Scientist: The target is cell shape determination protein CcmA from Desulfuribacillus: MFKKAAQRVDKVDTVVGPGTEFEGSIKATGIVRIDGKLKGSIETTGDIIIGDQGEVTADVDASNITIAGKIRGNISVKDKTTILQKGVVEGDIDTKSIVIEEGATFKGKCVMGEERKHSSNNQNNQNNKGGKSKAS

The starting minibinder is: SLKKKFEEFEIEAIGPKVYLEFENVESLTVEIVVTETPNGGYDVDLYFYDAEKDEEVGPNIEFRLRSKESVRKALKQLIKALEEQ

Predicted complex (target, then binder):
Amino acid sequence: MFKKAAQRVDKVDTVVGPGTEFEGSIKATGIVRIDGKLKGSIETTGDIIIGDQGEVTADVDASNITIAGKIRGNISVKDKTTILQKGVVEGDIDTKSIVIEEGATFKGKCVMGEERKHSSNNQNNQNNKGGKSKAS
Amino acid sequence: SLKKKFEEFEIEAIGPKVYLEFENVESLTVEIVVTETPNGGYDVDLYFYDAEKDEEVGPNIEFRLRSKESVRKALKQLIKALEEQ
């Protein structure tokens, strides 16, 4: 008798596997991996990974996102968006940086920063560009 | 003014189209850096600044390209977009 499996536990917080169709909202604090079909929304303080079999129709909010599959919706990430060679994105992306591999498809707008209104301005406490101490 | 220069630009020969919007930008400056990667690919990085406000604006954009030809096409499209100021 031997133990199997234990060595594959890296940082698995939430997984929608291939063959799963999910409709609803995911709210998490870690890594969310989508390898199946999801419709709705995803919000995490961690990262989102859309695998090459993933098909997501959702608005998403995360720290980083890596897209190898298909996503349609608005993407709001705090740091980096990466669209891999076979990735397909339709919708607007709000991100600090975006990496696009040759072969990727992206249709939509890419913006950065406070333009994404979180809660009706929240009274512009971020007028000073939040994370950047600029001299406006 | 450069503020509209990158509201829309396309790299049709290489893949994705990227449409940029800049708000509250008085004087847009774009820096383009081409780097050959260790595995023989190429990165074309775009950095956007507001020269009047001395601050970074817009997202940093990196295209990861596989050939010198793809780089030349990307630069041609970028230069064309800048020249239409």

Colleague: Every structure here, and every gain, loss or lack of change in binding, is computed rather than measured.

Scientist: The first round changes binder lysine 4 to arginine and valine 18 to methionine. Lys4 has no lasting target contact, while Val18 rests against target Phe106. What happens?

Colleague: Predicted affinity increases, and this becomes the current lead. Arg4 stays clear, but Met18 reaches both target Ile100 and Phe106. The binder shifts, and its Lys17 and Tyr19 gain backbone hydrogen bonds with target Gly108. The longer, flexible side chain probably suits this hydrophobic patch, though neither substitution is tested alone.

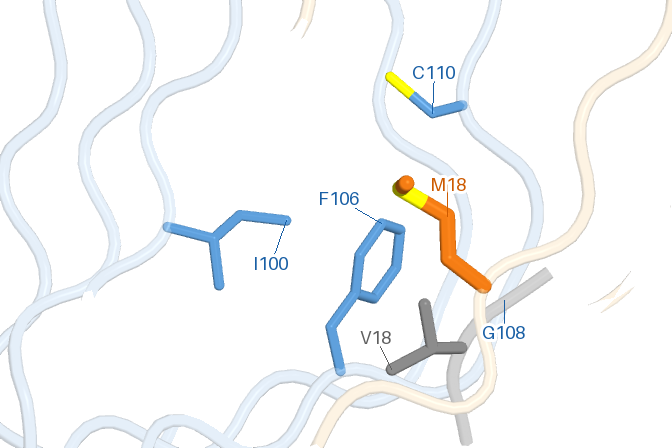
Binder valine 18 to methionine, with the old side chain gray, the new one orange, and target Ile100, Phe106, Gly108 and Cys110 blue. The close-ups each come from a single predicted structure, whose polar contacts are dashed; the text follows the consensus of the predictions, so the two can differ.

Scientist: What about lysine 3 to arginine, in a binder loop with no consistent target contact?

Colleague: Predicted affinity is essentially unchanged, so the current lead stays. The pose moves, but Arg3 also finds no partner, as might be expected of a conservative swap outside the interface.

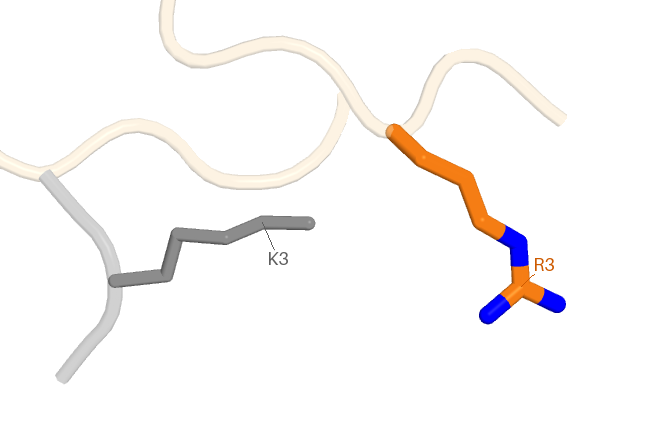
Binder lysine 3 to arginine, with no target residue near enough to show.

Scientist: Next come binder leucine 20 to glycine and asparagine 60 to proline, both in strands. Leu20 touches target Cys110; Asn60 lies against target Ser97 and forms backbone hydrogen bonds with Lys96 and Ile98.

Colleague: The pair is predicted to weaken binding greatly, and no reliable bound arrangement emerges. Either could be responsible: proline lacks the backbone NH used in strand pairing, while glycine removes a side chain and loosens a strand.

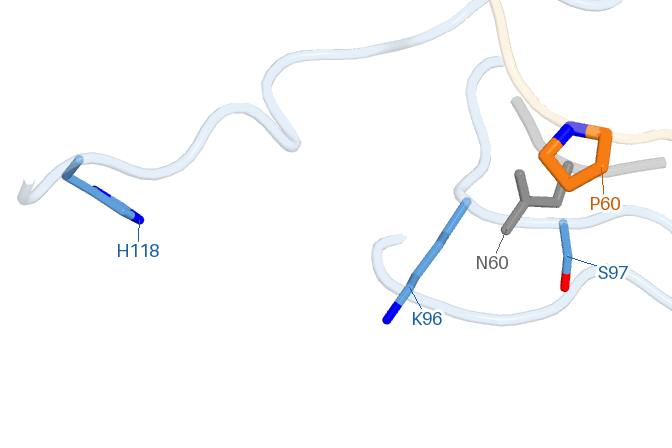
Binder asparagine 60 to proline, with target Lys96, Ser97 and His118.

Scientist: And binder methionine 18 to tryptophan with isoleucine 61 to methionine? Met18 contacts target Ile100 and Phe106, and Ile61 sits against target Ile98.

Colleague: This variant is predicted to bind worse. Met61 still meets target Ile98, but Trp18 has no stable contact. The binder shifts, losing its Lys17 bond to target Gly108 and its Asn60 contact with target Ser97. Tryptophan may be too bulky for the space methionine fills.

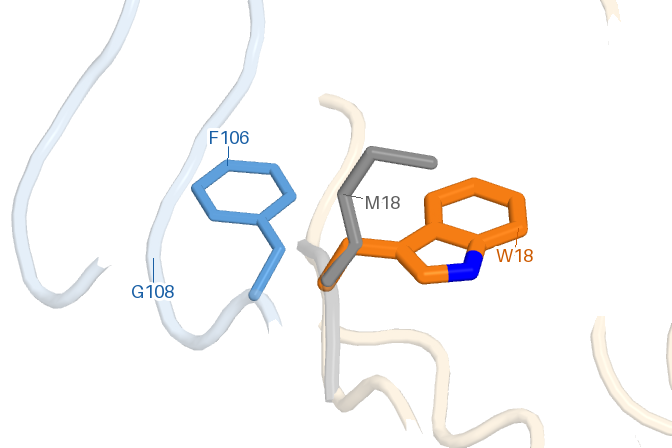
Binder methionine 18 to tryptophan, with target Phe106 and Gly108.

Scientist: Suppose the binder takes valine 30 to phenylalanine and glycine 58 to asparagine. Val30, in a strand, grazes target Lys134, and Gly58, in a loop, grazes target Met112.

Colleague: Predicted affinity decreases. The binder adopts a different pose, with neither new residue holding on to the target. The loop may need glycine's flexibility, but such faint original contacts explain little.

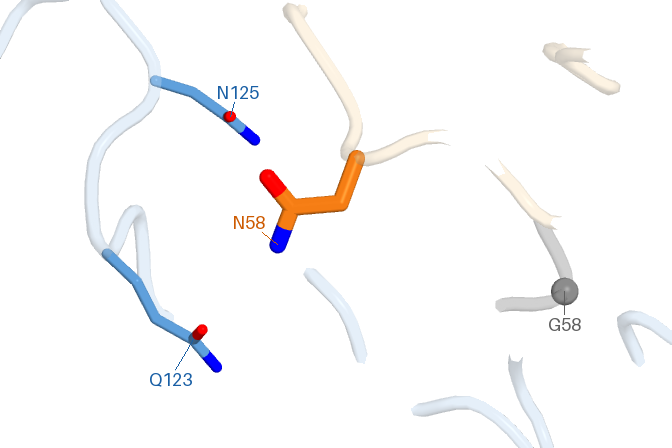
Binder glycine 58 to asparagine, with target Gln123 and Asn125.

Scientist: How about binder glutamate 21 to tyrosine and arginine 64 to tryptophan? Glu21 forms a salt bridge with target Lys109. Arg64 lies against target Val99 and Glu101, pairs its backbone with Ile100 and Glu102, and sits near the similarly charged Lys80.

Colleague: Predicted affinity decreases sharply, leaving no dependable pose. Tyrosine cannot keep the salt bridge, and tryptophan may fit poorly beside acidic target Glu101, but their effects cannot be separated.

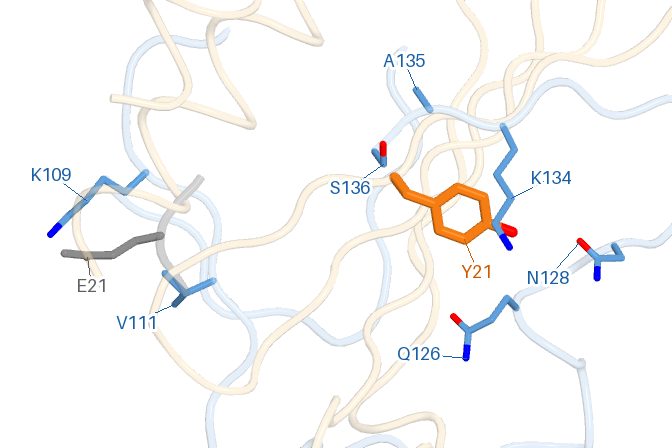
Binder glutamate 21 to tyrosine, with target residues including Lys109 and Val111.

Scientist: This round has binder asparagine 60 to serine and leucine 65 to asparagine. Asn60 pairs with target Lys96 and Ile98, and Leu65, along the same strand, leans on target Glu102.

Colleague: The design is predicted to bind far worse and cannot be placed with confidence. Exchanging hydrophobic leucine for asparagine might destabilize the strand, and serine could also contribute.

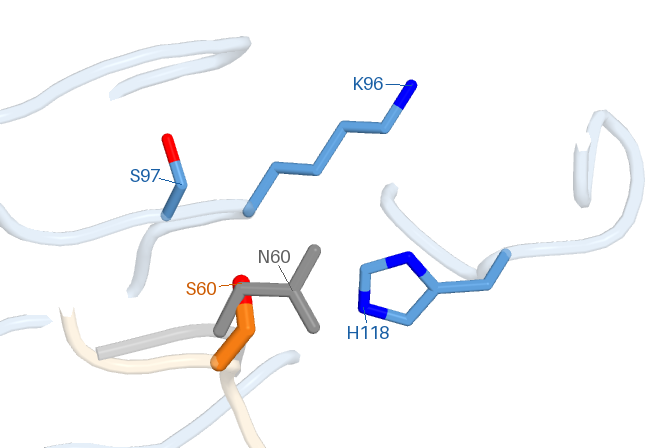
Binder asparagine 60 to serine, with target Lys96, Ser97 and His118.

Scientist: What of binder glycine 58 to tyrosine with asparagine 60 to valine? Gly58 brushes target Met112, while Asn60 has those backbone bonds and touches target Ser97.

Colleague: Together they are predicted to weaken binding severely. In a shifted pose, binder Tyr58 meets target Lys96 and binder Ile61 reaches target Met112, but Val60 keeps only its pairing with target Ile98. Binder Lys17 and Tyr19 lose their bonds to target Gly108, and Tyr19 leaves target Lys109. The new packing seems to come at the expense of strand pairing.

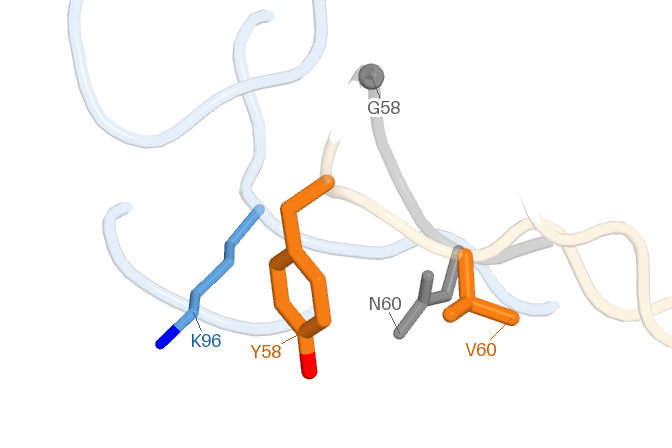
Binder asparagine 60 to valine and glycine 58 to tyrosine, with target Lys96.

Scientist: Now take binder arginine 64 to tyrosine and leucine 82 to glycine. Arg64 runs alongside target Val99 through Glu102; Leu82, in the helix, has no regular target partner.

Colleague: There is a large decrease in predicted affinity, with no trustworthy pose to inspect. Glycine may destabilize the helix, or position 64 may tolerate aromatic rings poorly, though neither ring is tried alone.

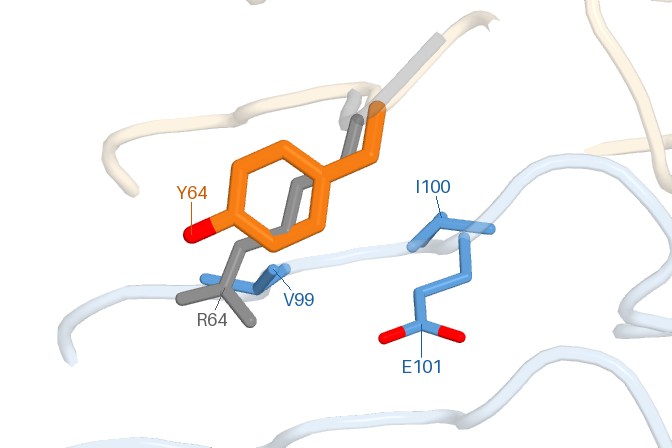
Binder arginine 64 to tyrosine, with target Val99, Ile100 and Glu101.

Scientist: And binder asparagine 60 to arginine? Again, Asn60 bonds to the backbone of target Lys96 and Ile98 and touches Ser97.

Colleague: That is predicted to strengthen binding, and it joins the current lead. The pose shifts, yet Arg60 has the same partners, so the contacts don't explain the gain. Arginine favors strands more than asparagine does, but so does valine, making that a partial explanation at best.

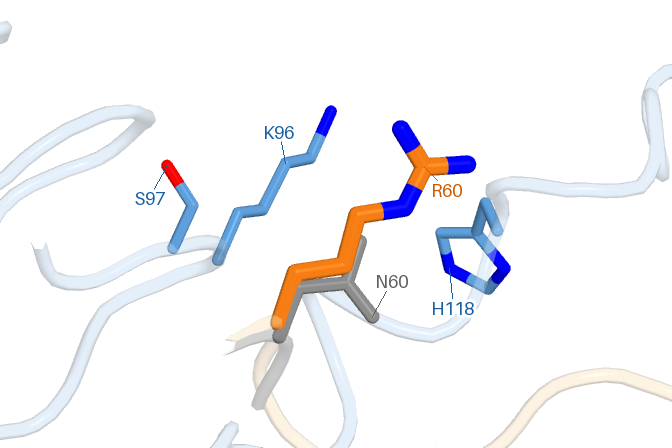
Binder asparagine 60 to arginine, with target Lys96, Ser97 and His118.

Scientist: Then come binder isoleucine 11 to valine and arginine 60 to lysine. Ile11 is in a strand off the interface, and Arg60 contacts target Lys96, Ser97 and Ile98.

Colleague: Predicted affinity decreases. Val11 remains out of contact and Lys60 keeps the same partners, so the cause is unclear. Positive charge at 60 may not be enough, or the smaller Val11 may alter the binder's own packing.

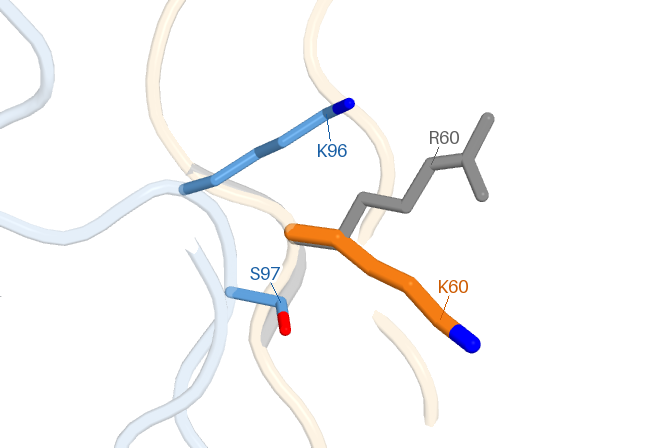
Binder arginine 60 to lysine, with target Lys96 and Ser97.

Scientist: What follows from binder isoleucine 14 to proline and proline 16 to isoleucine? In the current lead, loop residue Ile14 has no persistent contact, and strand residue Pro16 only skims target Phe106.

Colleague: This design is predicted to bind better, and both substitutions carry forward. The pose adjusts, with Pro14 brushing target Ala104 and Ile16 settling against target Thr105 and Phe106. Binder Gly15 gains a backbone hydrogen bond with that phenylalanine. Moving proline from strand to loop plausibly lets the pairing extend, while isoleucine adds hydrophobic surface.

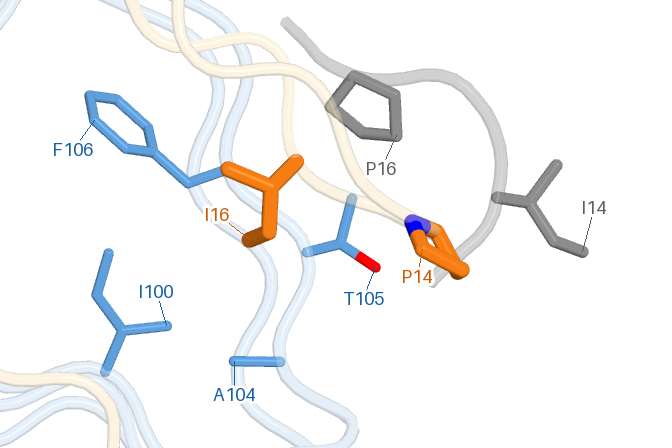
Binder proline 16 to isoleucine and isoleucine 14 to proline, with target Ile100, Ala104, Thr105 and Phe106.

Scientist: Consider binder leucine 20 to glutamate and glutamate 55 to aspartate, both in strands. Leu20 rests on target Cys110, and Glu55 just reaches target Asn121.

Colleague: These are predicted to weaken binding. Glu20 still contacts target Cys110, while Asp55 lightly touches target Lys117. A likely cost is placing a charge where a hydrophobic side chain meets cysteine.

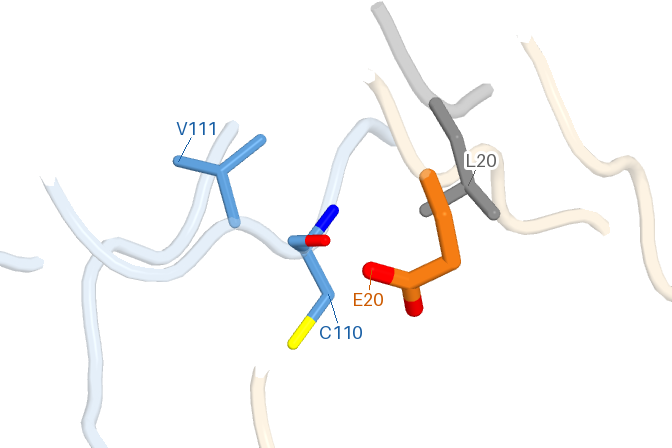
Binder leucine 20 to glutamate, with target Cys110 and Val111.

Scientist: How do binder leucine 20 to valine and isoleucine 61 to valine fare? The old residues sit against target Cys110 and Ile98, respectively.

Colleague: Predicted affinity increases, making this the current lead. Val20 only grazes target Cys110 and Val61 retains target Ile98, while binder Glu21 gains a backbone hydrogen bond with target Cys110. Compact, strand-favoring valines may let the backbones align better, though the credit belongs to the pair.

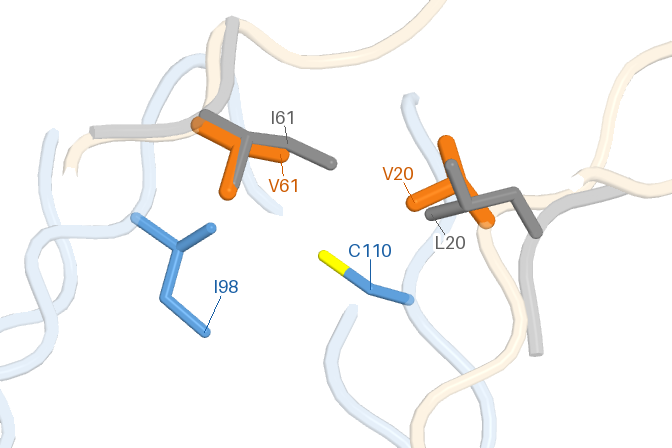
Binder isoleucine 61 to valine and leucine 20 to valine, with target Ile98 and Cys110.

Scientist: What about lysine 68 to glutamate, in the binder's helix and without a stable target contact?

Colleague: Predicted affinity stays about level, and the current lead is kept. Glu68 has no partner either, which probably explains why reversing the charge matters so little.

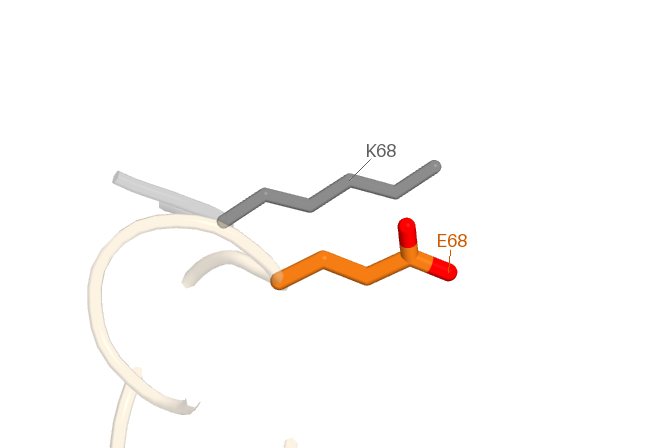
Binder lysine 68 to glutamate, with no target residue close enough to draw.

Scientist: Another round combines binder glutamate 31 to arginine and proline 59 to phenylalanine. Glu31, in a strand, forms a salt bridge with target Lys132. Pro59, in a loop, nestles against target Cys110, Val111 and Met112.

Colleague: It is predicted to bind much worse. Arg31 loses the salt bridge, while Phe59 spreads across target Thr95, Lys96, Ile98, Cys110 and Met112. As the binder shifts, its Ile16 reaches target Ile100 and its Val57 reaches target Met112, but its Arg60 leaves target Ser97. The charge reversal, the loss of proline's rigidity, or both may outweigh the added packing.

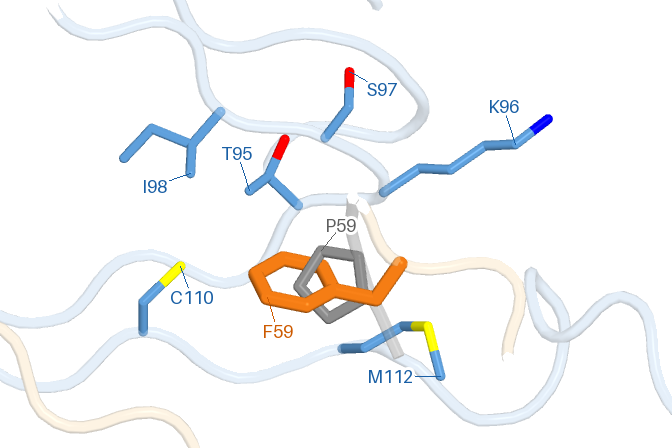
Binder proline 59 to phenylalanine, with target Thr95, Lys96, Ser97, Ile98, Cys110 and Met112.

Scientist: And binder valine 20 to proline with tyrosine 49 to phenylalanine? Val20 skims target Cys110, and Tyr49, in another strand, has no sustained target contact.

Colleague: Predicted affinity decreases steeply. Pro20 still skims target Cys110, Phe49 stays clear, and binder Ile16 gains contact with target Ile100, so the contacts offer no explanation. Proline may strain the pairing strand, or the fold may need the tyrosine hydroxyl.

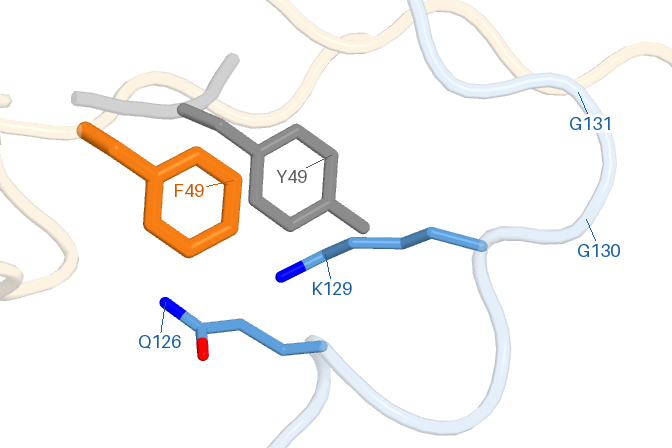
Binder tyrosine 49 to phenylalanine, with target Gln126, Lys129, Gly130 and Gly131.

Scientist: Which design is best overall?

Colleague: The current lead, carrying Arg4, Pro14, Ile16, Met18, Val20, Arg60 and Val61. It has a confidently modelled interface and is predicted to bind far better than the starting design.

Its sequence is: SLKRKFEEFEIEAPGIKMYVEFENVESLTVEIVVTETPNGGYDVDLYFYDAEKDEEVGPRVEFRLRSKESVRKALKQLIKALEEQ

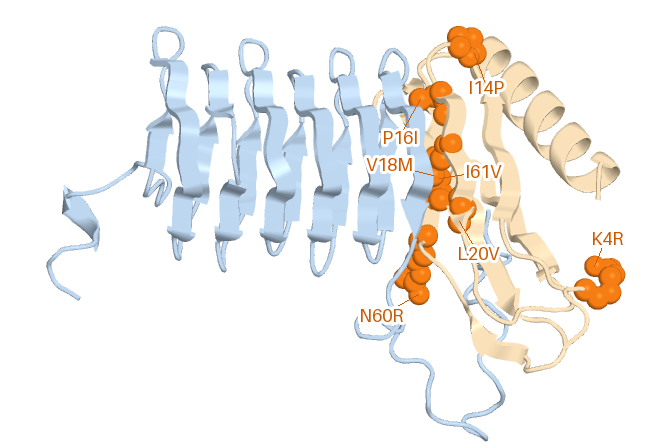
The whole final complex, with the target pale blue, the binder pale orange, and side chains that differ from the start as orange spheres.

Scientist: So what does this target want from a binder?

Colleague: The predictions favor two binder strands that pair backbone to backbone with the target. Binder Gly15 through Glu21 follows target Phe106, Gly108 and Cys110. Here the preferred binder has isoleucine at 16 and flexible methionine at 18 against target Phe106, compact valine at 20, and glutamate at 21 opposite target Lys109.

Binder Arg60 through Arg64 follows target Lys96 through Glu102. Arginine at 60 is the only individually demonstrated gain in predicted affinity. Hydrophobic binder Val61 and Phe63 cover target Ile98 and Ile100, while binder Leu65, Arg66 and Ser70 gather around target Glu102. The favored design also keeps its Gly58, its Pro59 against target Cys110 through Met112, and its Glu31 opposite target Lys132.

With the caution that these changes all come in pairs, the predictions argue against proline within the pairing strands, glycine or glutamate at binder position 20, aromatic rings at 18, 58, 59 or 64, and giving up either salt bridge. They favor side chains that fit the target while leaving both strands fully paired.